# Mutating a minibinder against a PTS fructose IIA component

The target, a PTS system fructose IIA component from Lactobacillales: MIGLILTGHGEFAIGVGHALEMIAGKQTAYKVVPFLESDPIETLENNLRDAMKELQEETEGIVVFADLLGGSPFKSAMVASMDFDNVEVVVGTNLPMLIEIAMLREFASSAQDVVTQSLTAGREAIQQVSLPTPQDKVVEEDGDGI

The starting binder, a 66-residue minibinder: QDYFFYMLLRIARRISYKAFKKLAERVLRFLERNGGSEEKRRYAMRLFREAYREARAARREYRYDQ

Backbone model:
């Protein structure tokens, strides 16, 4: 089991975490650590350290999913992770990568394997979607050309 | 066990069959590539199939309960 920490600015982690649990149900070995507008950075870092401390007791590694590279949630996660082994940090978090990670993290043997899988899942989920026209739904079966 | 199956069942009921199938295939390939035991892979495959089957049955019951 690889543990999951979701963090980000404002209500990012709260809202995305709500969506994750709406789709996939209540998560075990999982913590949501928001960075609220009223929070000192020290409070955020301590909350992340507390989350890591709790999760390390029941997991073989931890992945922190943060919203934005270079933001305080990312920086505080990096600093807090120095006190623990097997903690990895991912930024640019989206809902599709979290849903996939929820399904596989029980079978993962390392936090790095979860990171690697999350990166491809998240990138492949990002796409432009256009409204279909009636012609777009018709598959022309010309048979083989030559 | 029961927790993992419950999660698979919730996901299978809340996204399209095509999306669930794609997720299941990605997870199974992950297990193959990362040296997961054949036993764990077969177990996961059974649970994916069972969750999908139950999600389909529940949709039929809902339609007929009018």
């Amino acid at each position: 089991m690889i543990g999951l920490i979701l963090t980000g600015h404002g209500e990012f982690a709260i809202g995305v975490g709500h969506a994750l649990e709406m789709i996939a149900g209540k998560q075990t070995a999982y913590k949501v650590v928001p960075f609220l507008e009223s929070d000192p950075i020290e409070t955020l870092e301590n909350n992340l350290r507390d989350a890591m401390k709790e999760l390390q007791e029941e997991t073989e590694g931890i992945v922190v999913f943060a919203d934005l590279l270079g933001g305080s949630p990312f920086k505080s996660a990096m600093v807090a992770s120095m006190d623990f082994d097997n903690v990895e940090v991912v930024v640019g978090t989206n809902l599709p990568m979290l849903i996939e990670i929820a399904m596989l993290r029980e079978f993962a043997s390392s936090a790095q394997d979860v990171v690697t899988q999350s990166l491809t899942a998240g990138r492949e989920a990002i796409q432009q979607v256009s409204l279909p026209t009636p012609q777009d739904k018709v598959v022309e079966e010309d048979g083989d050309g030559i | 066990q029961d927790y993992f199956f419950y999660m698979l069942l919730r996901i299978a009921r809340r996204i399209s069959y095509k999306a669930f199938k794609k997720l299941a295939e990605r997870v199974l390939r992950f297990l193959e590539r990362n040296g997961g035991s054949e036993e764990k892979r077969r177990y996961a495959m059974r649970l994916f199939r069972e969750a999908y089957r139950e999600a389909r049955a529940a949709r039929r019951e809902y339609r007929y309960d009018q």

The site is a mostly helical surface of the target, with a hydrophobic stretch (Ile23, Ala24, Met103, Leu104, Phe107) bordered by acidic Glu100, Asp113 and Glu124. The binder meets it mainly with the first two of its three helices. All structures and outcomes here come from computation, not from measured affinities.

Mutations are always in the binder. Each mutant is compared with the parent sequence, the best design so far, and replaces it only by coming out ahead.

## Mutant 1

Arg10 hydrogen-bonds to the backbone of target Glu21 and Met22, Leu23 rests on target Glu100 and Met103, and Phe20 and Lys40 only graze the site. What follows from Arg10Lys, Phe20Asn, Leu23Glu and Lys40Tyr?

Prediction: A large loss, with no reliable binding pose. Leu23Glu may put a negative charge against target Glu100, though any of the four could contribute.

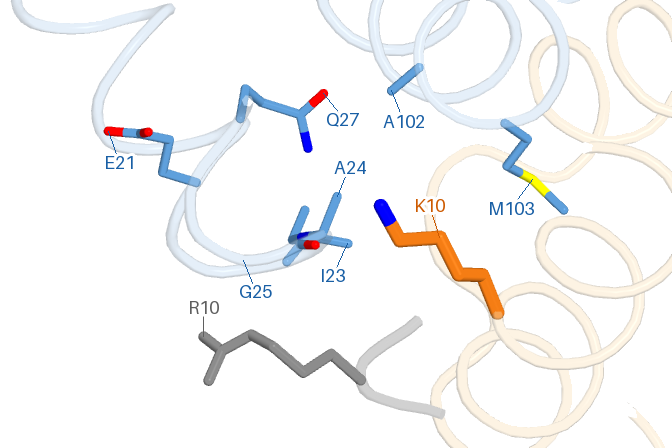
Arg10Lys laid onto the parent's pose near target Glu21, Ile23 and Ala24, with the old side chain gray, the new one orange and target residues blue. Dashes in these pictures mark polar contacts in a single prediction; the text goes by what most predictions agree on, which may be fewer bonds.

## Mutant 2

Phe4 lies on target Met103 and Phe107, Ile11 on target Ile23, Ala24 and Met103, and Arg26 forms salt bridges with target Glu100 and Glu124. How do Phe4Met, Ile11Leu and Arg26Gln fare alongside Arg10Lys?

Prediction: The mutant comes out far behind, and its placement is uncertain. Neutral glutamine cannot form salt bridges, one plausible cost among several.

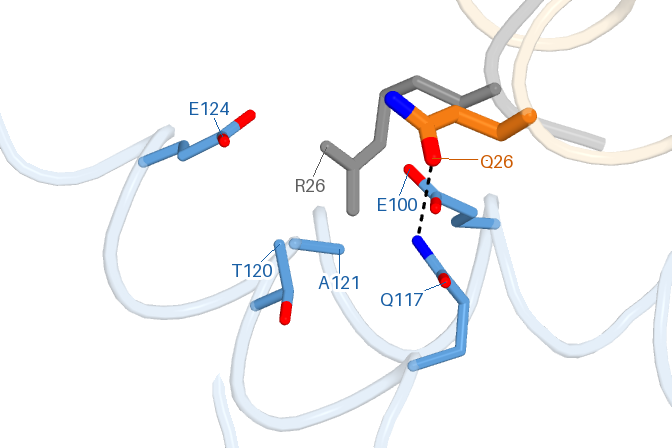
Arg26Gln with target Glu100, Thr120 and Glu124.

## Mutant 3

Tyr3 hydrogen-bonds to the backbone of target Lys26 and Thr28, Phe30 sits against target Leu104, Ala108, Asp113 and Gln117, and Ile15 has no lasting contact. With Leu23 on target Glu100 and Met103, what do Tyr3Phe, Ile15Val, Leu23Val and Phe30Trp do?

Prediction: They greatly diminish binding, leaving no dependable pose. Tryptophan may be too bulky, or valine too short at position 23.

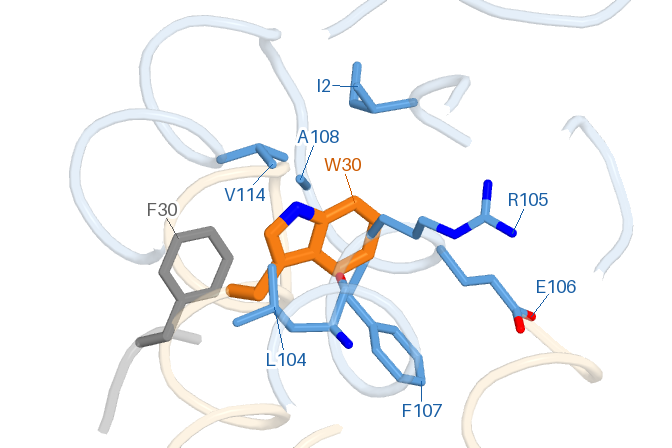
Phe30Trp laid onto the parent's pose near target Leu104, Phe107 and Ala108.

## Mutant 4

In the binder's third helix, Ala44 just reaches target Phe107, while Tyr52 makes no persistent target contact. What is the effect of Ala44Val and Tyr52Leu?

Prediction: A gain, and this becomes the parent sequence. Val44 packs against target Phe107, while Leu52 stays off the interface. The added hydrophobic bulk at position 44 is the likelier cause, though it is not tested alone.

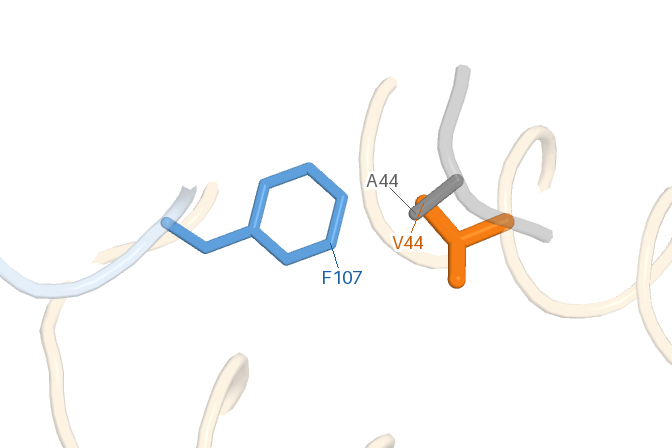
Ala44Val with target Phe107.

## Mutant 5

Phe4 now covers target Met103, Glu106 and Phe107, and Met7 nestles against target Ala24, Ala102 and Met103. What happens with Phe4Ser and Met7Leu?

Prediction: The pair is strongly deleterious, and no convincing complex emerges. Serine gives up the ring's hydrophobic surface, and branched leucine may not fit where flexible methionine does.

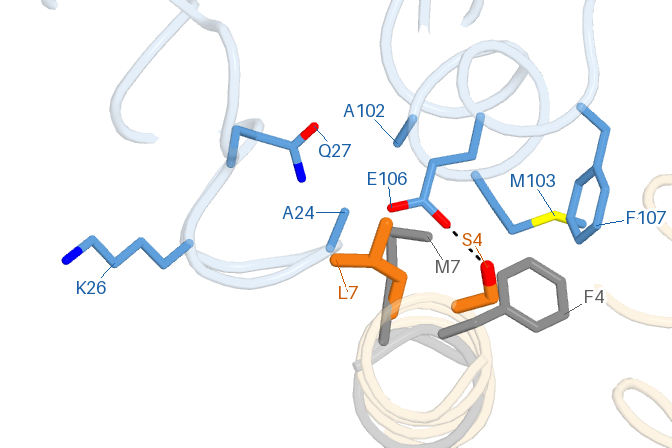
Met7Leu and Phe4Ser with target Ala24, Met103 and Phe107.

## Mutant 6

Gln1 and Arg56 have no stable target contacts, and Tyr17 brushes target Gly145. Do Gln1Ser, Tyr17Asn and Arg56Lys matter?

Prediction: The set is neutral and is not kept. Ser1 grazes target Glu106, Asn17 grazes target Asp144, and Lys56 remains free, so these positions appear peripheral.

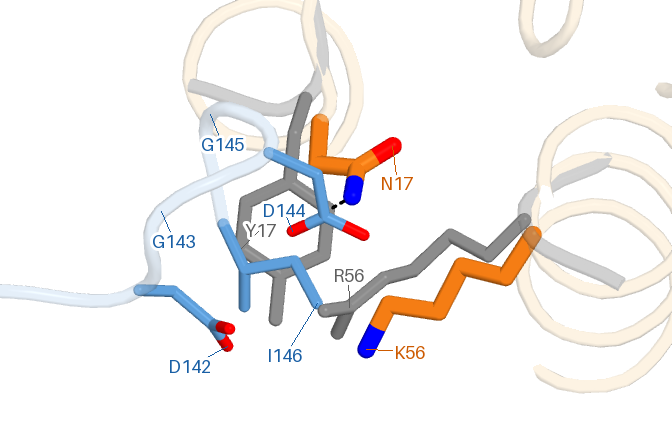
Tyr17Asn and Arg56Lys with target Asp142 through Ile146.

## Mutant 7

Met7 contacts target Ala24, Ala102 and Met103, Arg14 hydrogen-bonds to the backbone of target Met22, and Val27 touches target Leu104. Where do Met7His, Arg14Met, Val27Ile and the off-interface Arg56Tyr leave the design?

Prediction: Far behind, without a trustworthy pose. A rigid, polar histidine probably suits the hydrophobic surroundings of position 7 poorly, but the other mutations may share the blame.

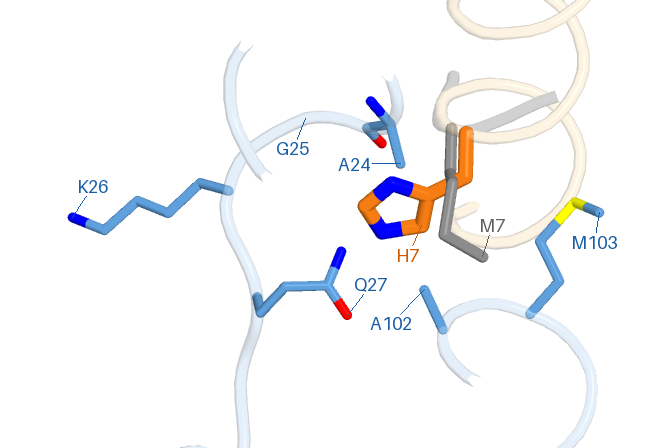
Met7His with target Ala24, Ala102 and Met103.

## Mutant 8

Tyr3 bonds to the backbone of target Lys26, and Phe30 spans target Leu104, Ala108, Asp113 and Gln117. What comes of Tyr3Ser and Phe30His?

Prediction: A loss. Ser3 lets go of the target, His30 no longer reaches target Ala108, and binder Val27 slips off target Leu104. A new backbone hydrogen bond between binder Arg26 and target Gln117 apparently cannot offset the thinner packing.

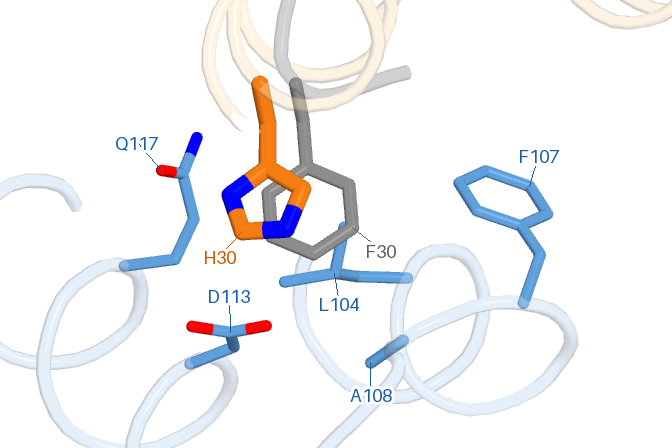
Phe30His with target Leu104, Ala108, Asp113 and Gln117.

## Mutant 9

Arg10 bonds to the backbone of target Glu21 and Met22, Lys22 skims target Glu124, and Phe48 rests on target Met103. How do Arg10Ser, Lys22Ile and Phe48Leu compare?

Prediction: About level, so the parent sequence stays. Ser10 bonds to the backbone of target Ile23 and packs against target Ala24, Ile22 makes no lasting contact, and Leu48 only brushes target Met103. Neither Arg10 nor Phe48 seems indispensable.

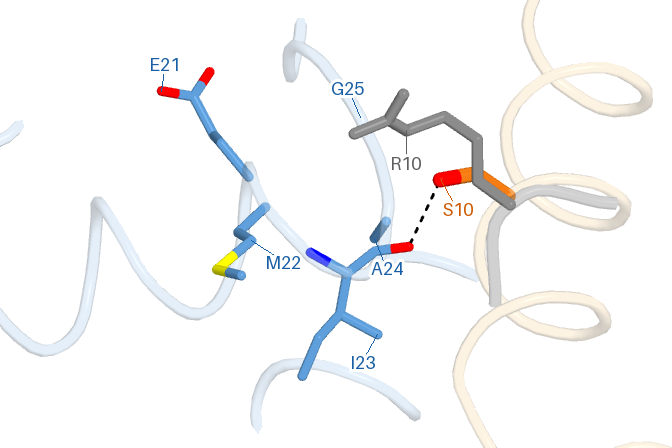
Arg10Ser with target Glu21 through Gly25.

## Mutant 10

Met7 lies against target Ala24, Ala102 and Met103, Arg26 pairs with target Glu100 and Glu124, and Tyr17 and Lys21 make little or no contact. What do Met7Leu, Tyr17Glu, Lys21Glu and Arg26His bring?

Prediction: A large loss, with the pose unresolved. Two interface side chains change together, and the binder becomes more negative, which may be unfavorable beside acidic target residues.

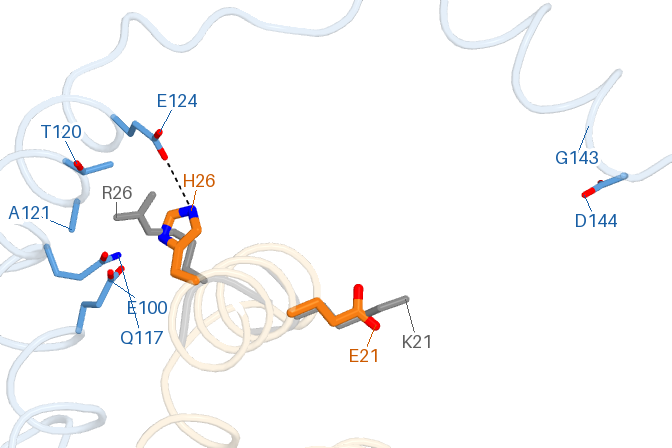
Arg26His and Lys21Glu with target Glu100, Glu124 and Asp144.

## Mutant 11

Tyr3 meets target Lys26 and Thr28, Lys18 grazes target Glu140, Phe30 covers target Leu104 and Ala108, and Lys40 now leans on target Phe107. What about Tyr3Leu, Lys18His, Phe30Leu and Lys40Tyr?

Prediction: Binding is sharply diminished, and the binder cannot be placed reliably. Losing the ring at position 30 is one candidate explanation, as is crowding by Tyr40.

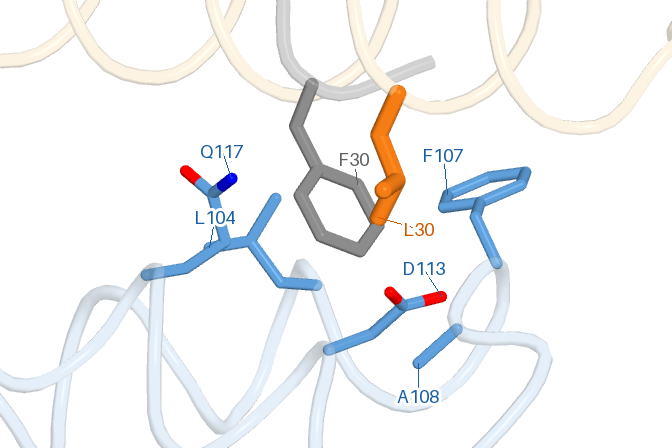
Phe30Leu with target Leu104, Ala108 and Gln117.

## Mutant 12

Asn34 makes only glancing contact with target Asp113, which Phe30 also touches. What results from Phe30Leu with Asn34Ala?

Prediction: This mutant falls far behind, with no credible pose. Since Asn34 contributes so little contact, suspicion falls on Leu30, which is hydrophobic but lacks phenylalanine's broad, flat face.

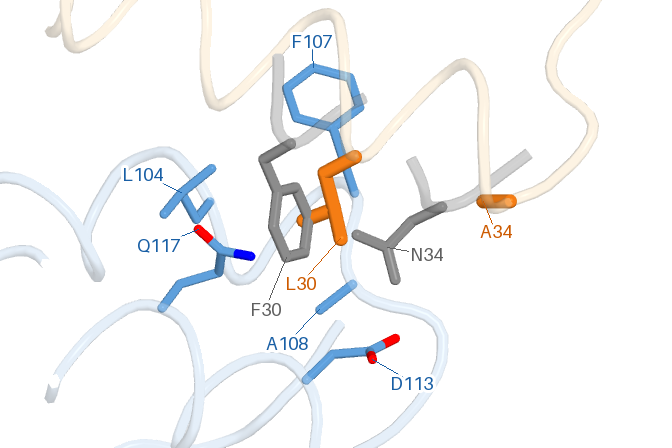
Phe30Leu and Asn34Ala with target Leu104, Ala108 and Asp113.

## Mutant 13

Ile11 packs against target Ile23, Ala24, Ile99 and Met103, Asn34 grazes target Asp113, and Arg49 is off the interface. How do Ile11Val, Asn34Gln and Arg49Lys perform?

Prediction: They boost binding, and all three are carried forward. Val11 keeps the packing and adds a backbone-to-backbone hydrogen bond with target Ile23. Gln34 hydrogen-bonds to target Ser109 and Asp113, while Lys49 stays free. Smaller valine may allow a closer approach and longer glutamine a better reach, but their shares cannot be separated.

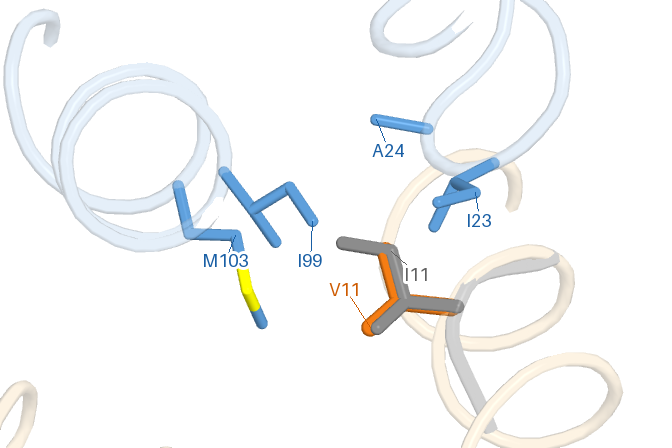
Ile11Val with target Ile23, Ala24, Ile99 and Met103.

## Mutant 14

Arg10 bonds to the backbone of target Glu21 and Met22, and Arg14 to that of target Met22. Gly36 and Met45 have no regular contacts. What do Arg10Asn, Arg14His, Gly36Ile and Met45Lys yield?

Prediction: A gain, giving a new parent sequence. Asn10 packs against target Ala24 and His14 against target Ile23, without the arginines' hydrogen bonds. Ile36 brushes target Phe107, and Lys45 stays free. Binder Gln34 settles onto target Asp113, while binder Phe4 leaves target Glu106. These contacts do not clearly explain the improvement.

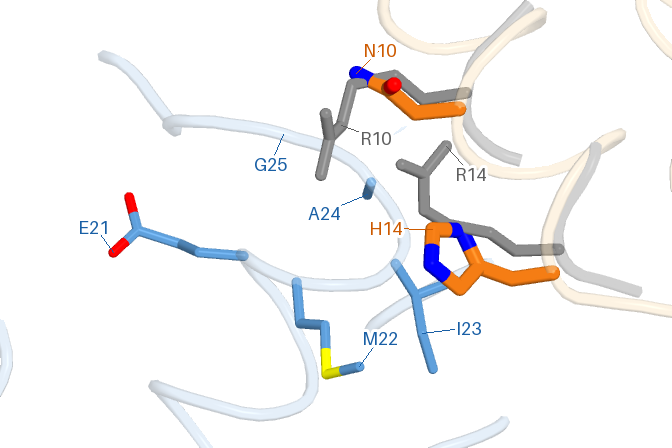
Arg10Asn and Arg14His with target Glu21 through Gly25.

## Mutant 15

Arg33 now hydrogen-bonds to target Gln117, and Arg56 remains outside the interface. What changes with Arg33Gln and Arg56Lys?

Prediction: Essentially nothing, and neither is kept. Gln33 merely grazes target Gln117 and Lys56 has no stable contact, suggesting that the hydrogen bond is worth little.

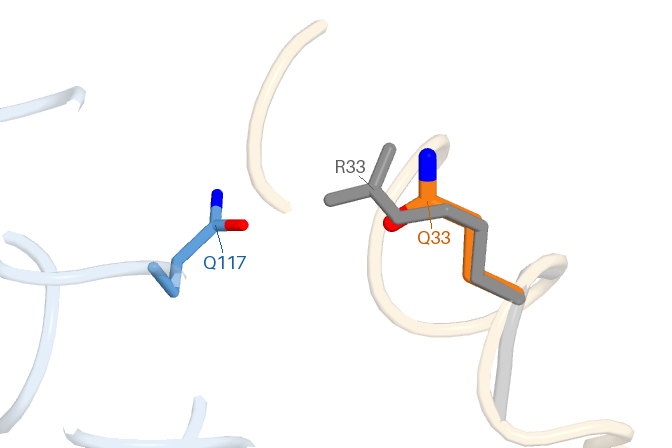
Arg33Gln with target Gln117.

## Mutant 16

Tyr3 bonds to the backbone of target Lys26 and lies along that residue and target Thr28, while Lys21 has no steady partner. How do Tyr3Glu and Lys21Arg turn out?

Prediction: Neutral, leaving the parent sequence in place. Neither new side chain holds the target, so Tyr3 looks dispensable here. That points, tentatively, to Phe30His as the cost in mutant 8.

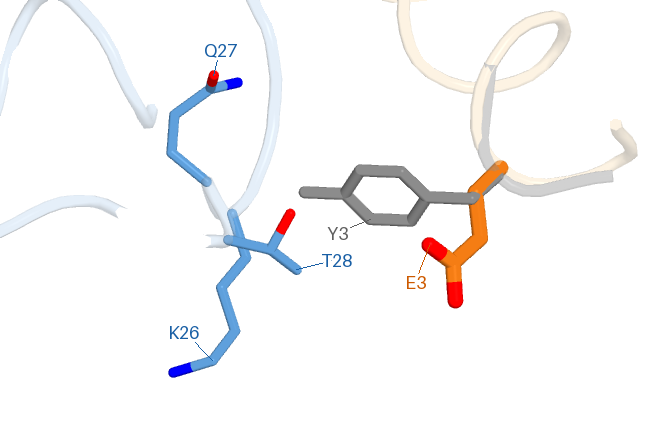
Tyr3Glu with target Lys26, Gln27 and Thr28.

## Mutant 17

His14 rests on target Ile23. Arg26 forms salt bridges with target Glu100 and Glu124 and hydrogen-bonds to target Thr120. What do His14Leu and Arg26Asn do?

Prediction: They are deleterious. Leu14 keeps its contact, but Asn26 reaches only target Glu100, through a hydrogen bond and packing. Binder Tyr3 also loses its hydrogen bond, and binder Asn10 leaves target Ala24. The missing salt bridges are the likeliest cause.

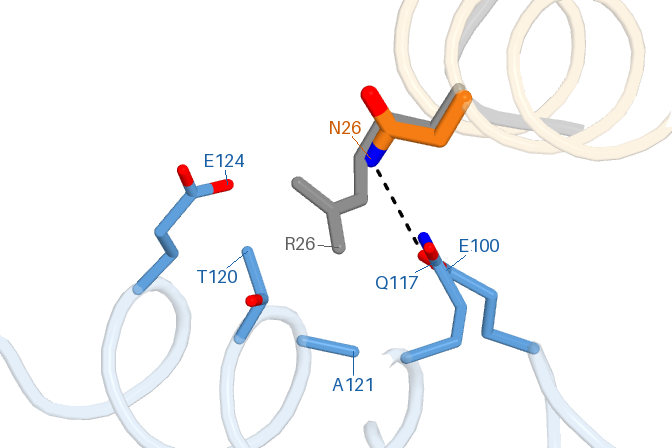
Arg26Asn with target Glu100, Thr120 and Glu124.

## Mutant 18

Arg26 links target Glu100 and Glu124, whereas Tyr17 and Leu52 have no lasting contacts. What is the result of Tyr17Asp, Arg26Tyr and Leu52Tyr?

Prediction: A large loss. Tyr26 only packs against target Glu100, and Asp17 and Tyr52 stay off the interface. Bulk probably cannot substitute for positive charge, although restoring Tyr52 may also undo part of mutant 4's gain.

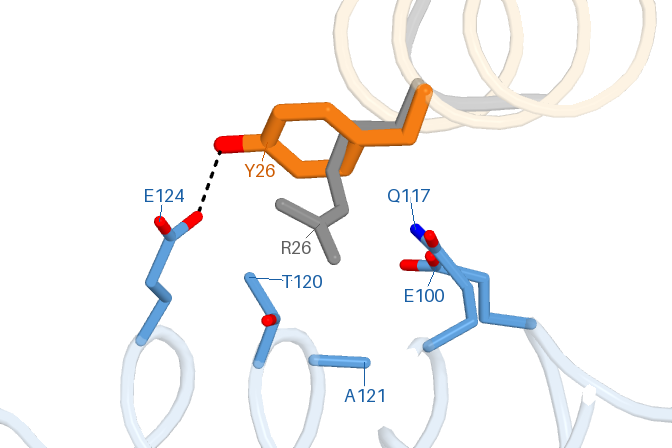
Arg26Tyr with target Glu100, Thr120 and Glu124.

## Mutant 19

Leu31, in the binder's second helix, packs against target Phe107, and Lys49 is off the interface. How do Leu31Pro and Lys49Arg fare?

Prediction: The mutant comes out far behind. Pro31 still touches target Phe107 and Arg49 stays free, but other contacts shift. Binder Phe30 trades target Gln117 for Phe107, and binder Gln34 and Tyr3 lose hydrogen bonds to the target backbone, despite new contacts from binder Arg26 and Val27. Proline lacks a backbone NH and probably distorts the helix.

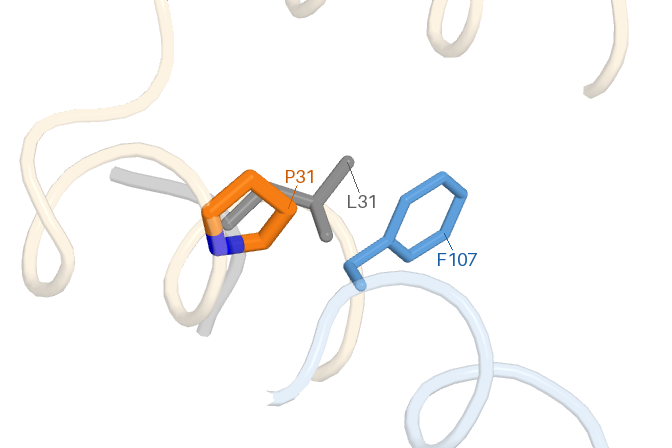
Leu31Pro with target Phe107.

## What this target wants from a binder

The best design is mutant 14, which includes the mutations of mutants 4 and 13: QDYFFYMLLNVARHISYKAFKKLAERVLRFLERQGISEEKRRYVKRLFKEALREARAARREYRYDQ

It comes out far ahead of the starting binder in the prediction, with a confidently modelled interface.

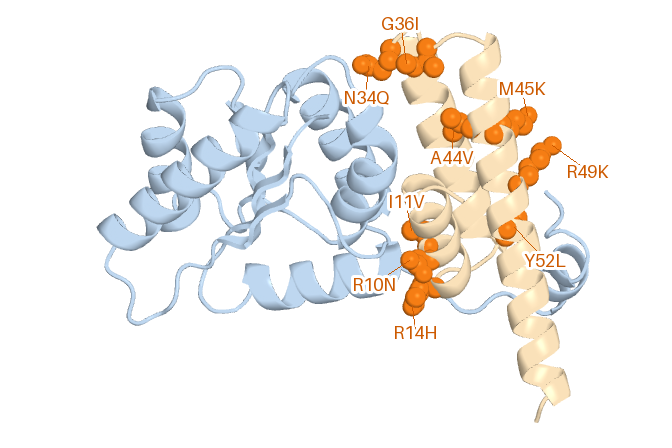
The final complex, with the target pale blue, the binder pale orange and side chains that differ from the start as orange spheres.

The predictions favor a hydrophobic center: binder Phe4, Met7, Leu8, Val11 and Leu23 around target Met103, Val27 and Phe30 on target Leu104, and Leu31 and Val44 on target Phe107. Beside it, they favor a long, positive side chain at binder position 26, where arginine pairs with target Glu100 and Glu124, and a polar one at 34, where glutamine reaches target Ser109 and Asp113.

Every mutant that replaces Met7, Arg26 or Phe30 shows a predicted loss, as do the fewer that replace Phe4 or Leu23, though always alongside other mutations. Those replacements are best avoided, along with proline in the second helix. Binder positions 3, 10, 14, 33 and 48 appear more forgiving: each can give up contacts with no predicted penalty in at least one mutant.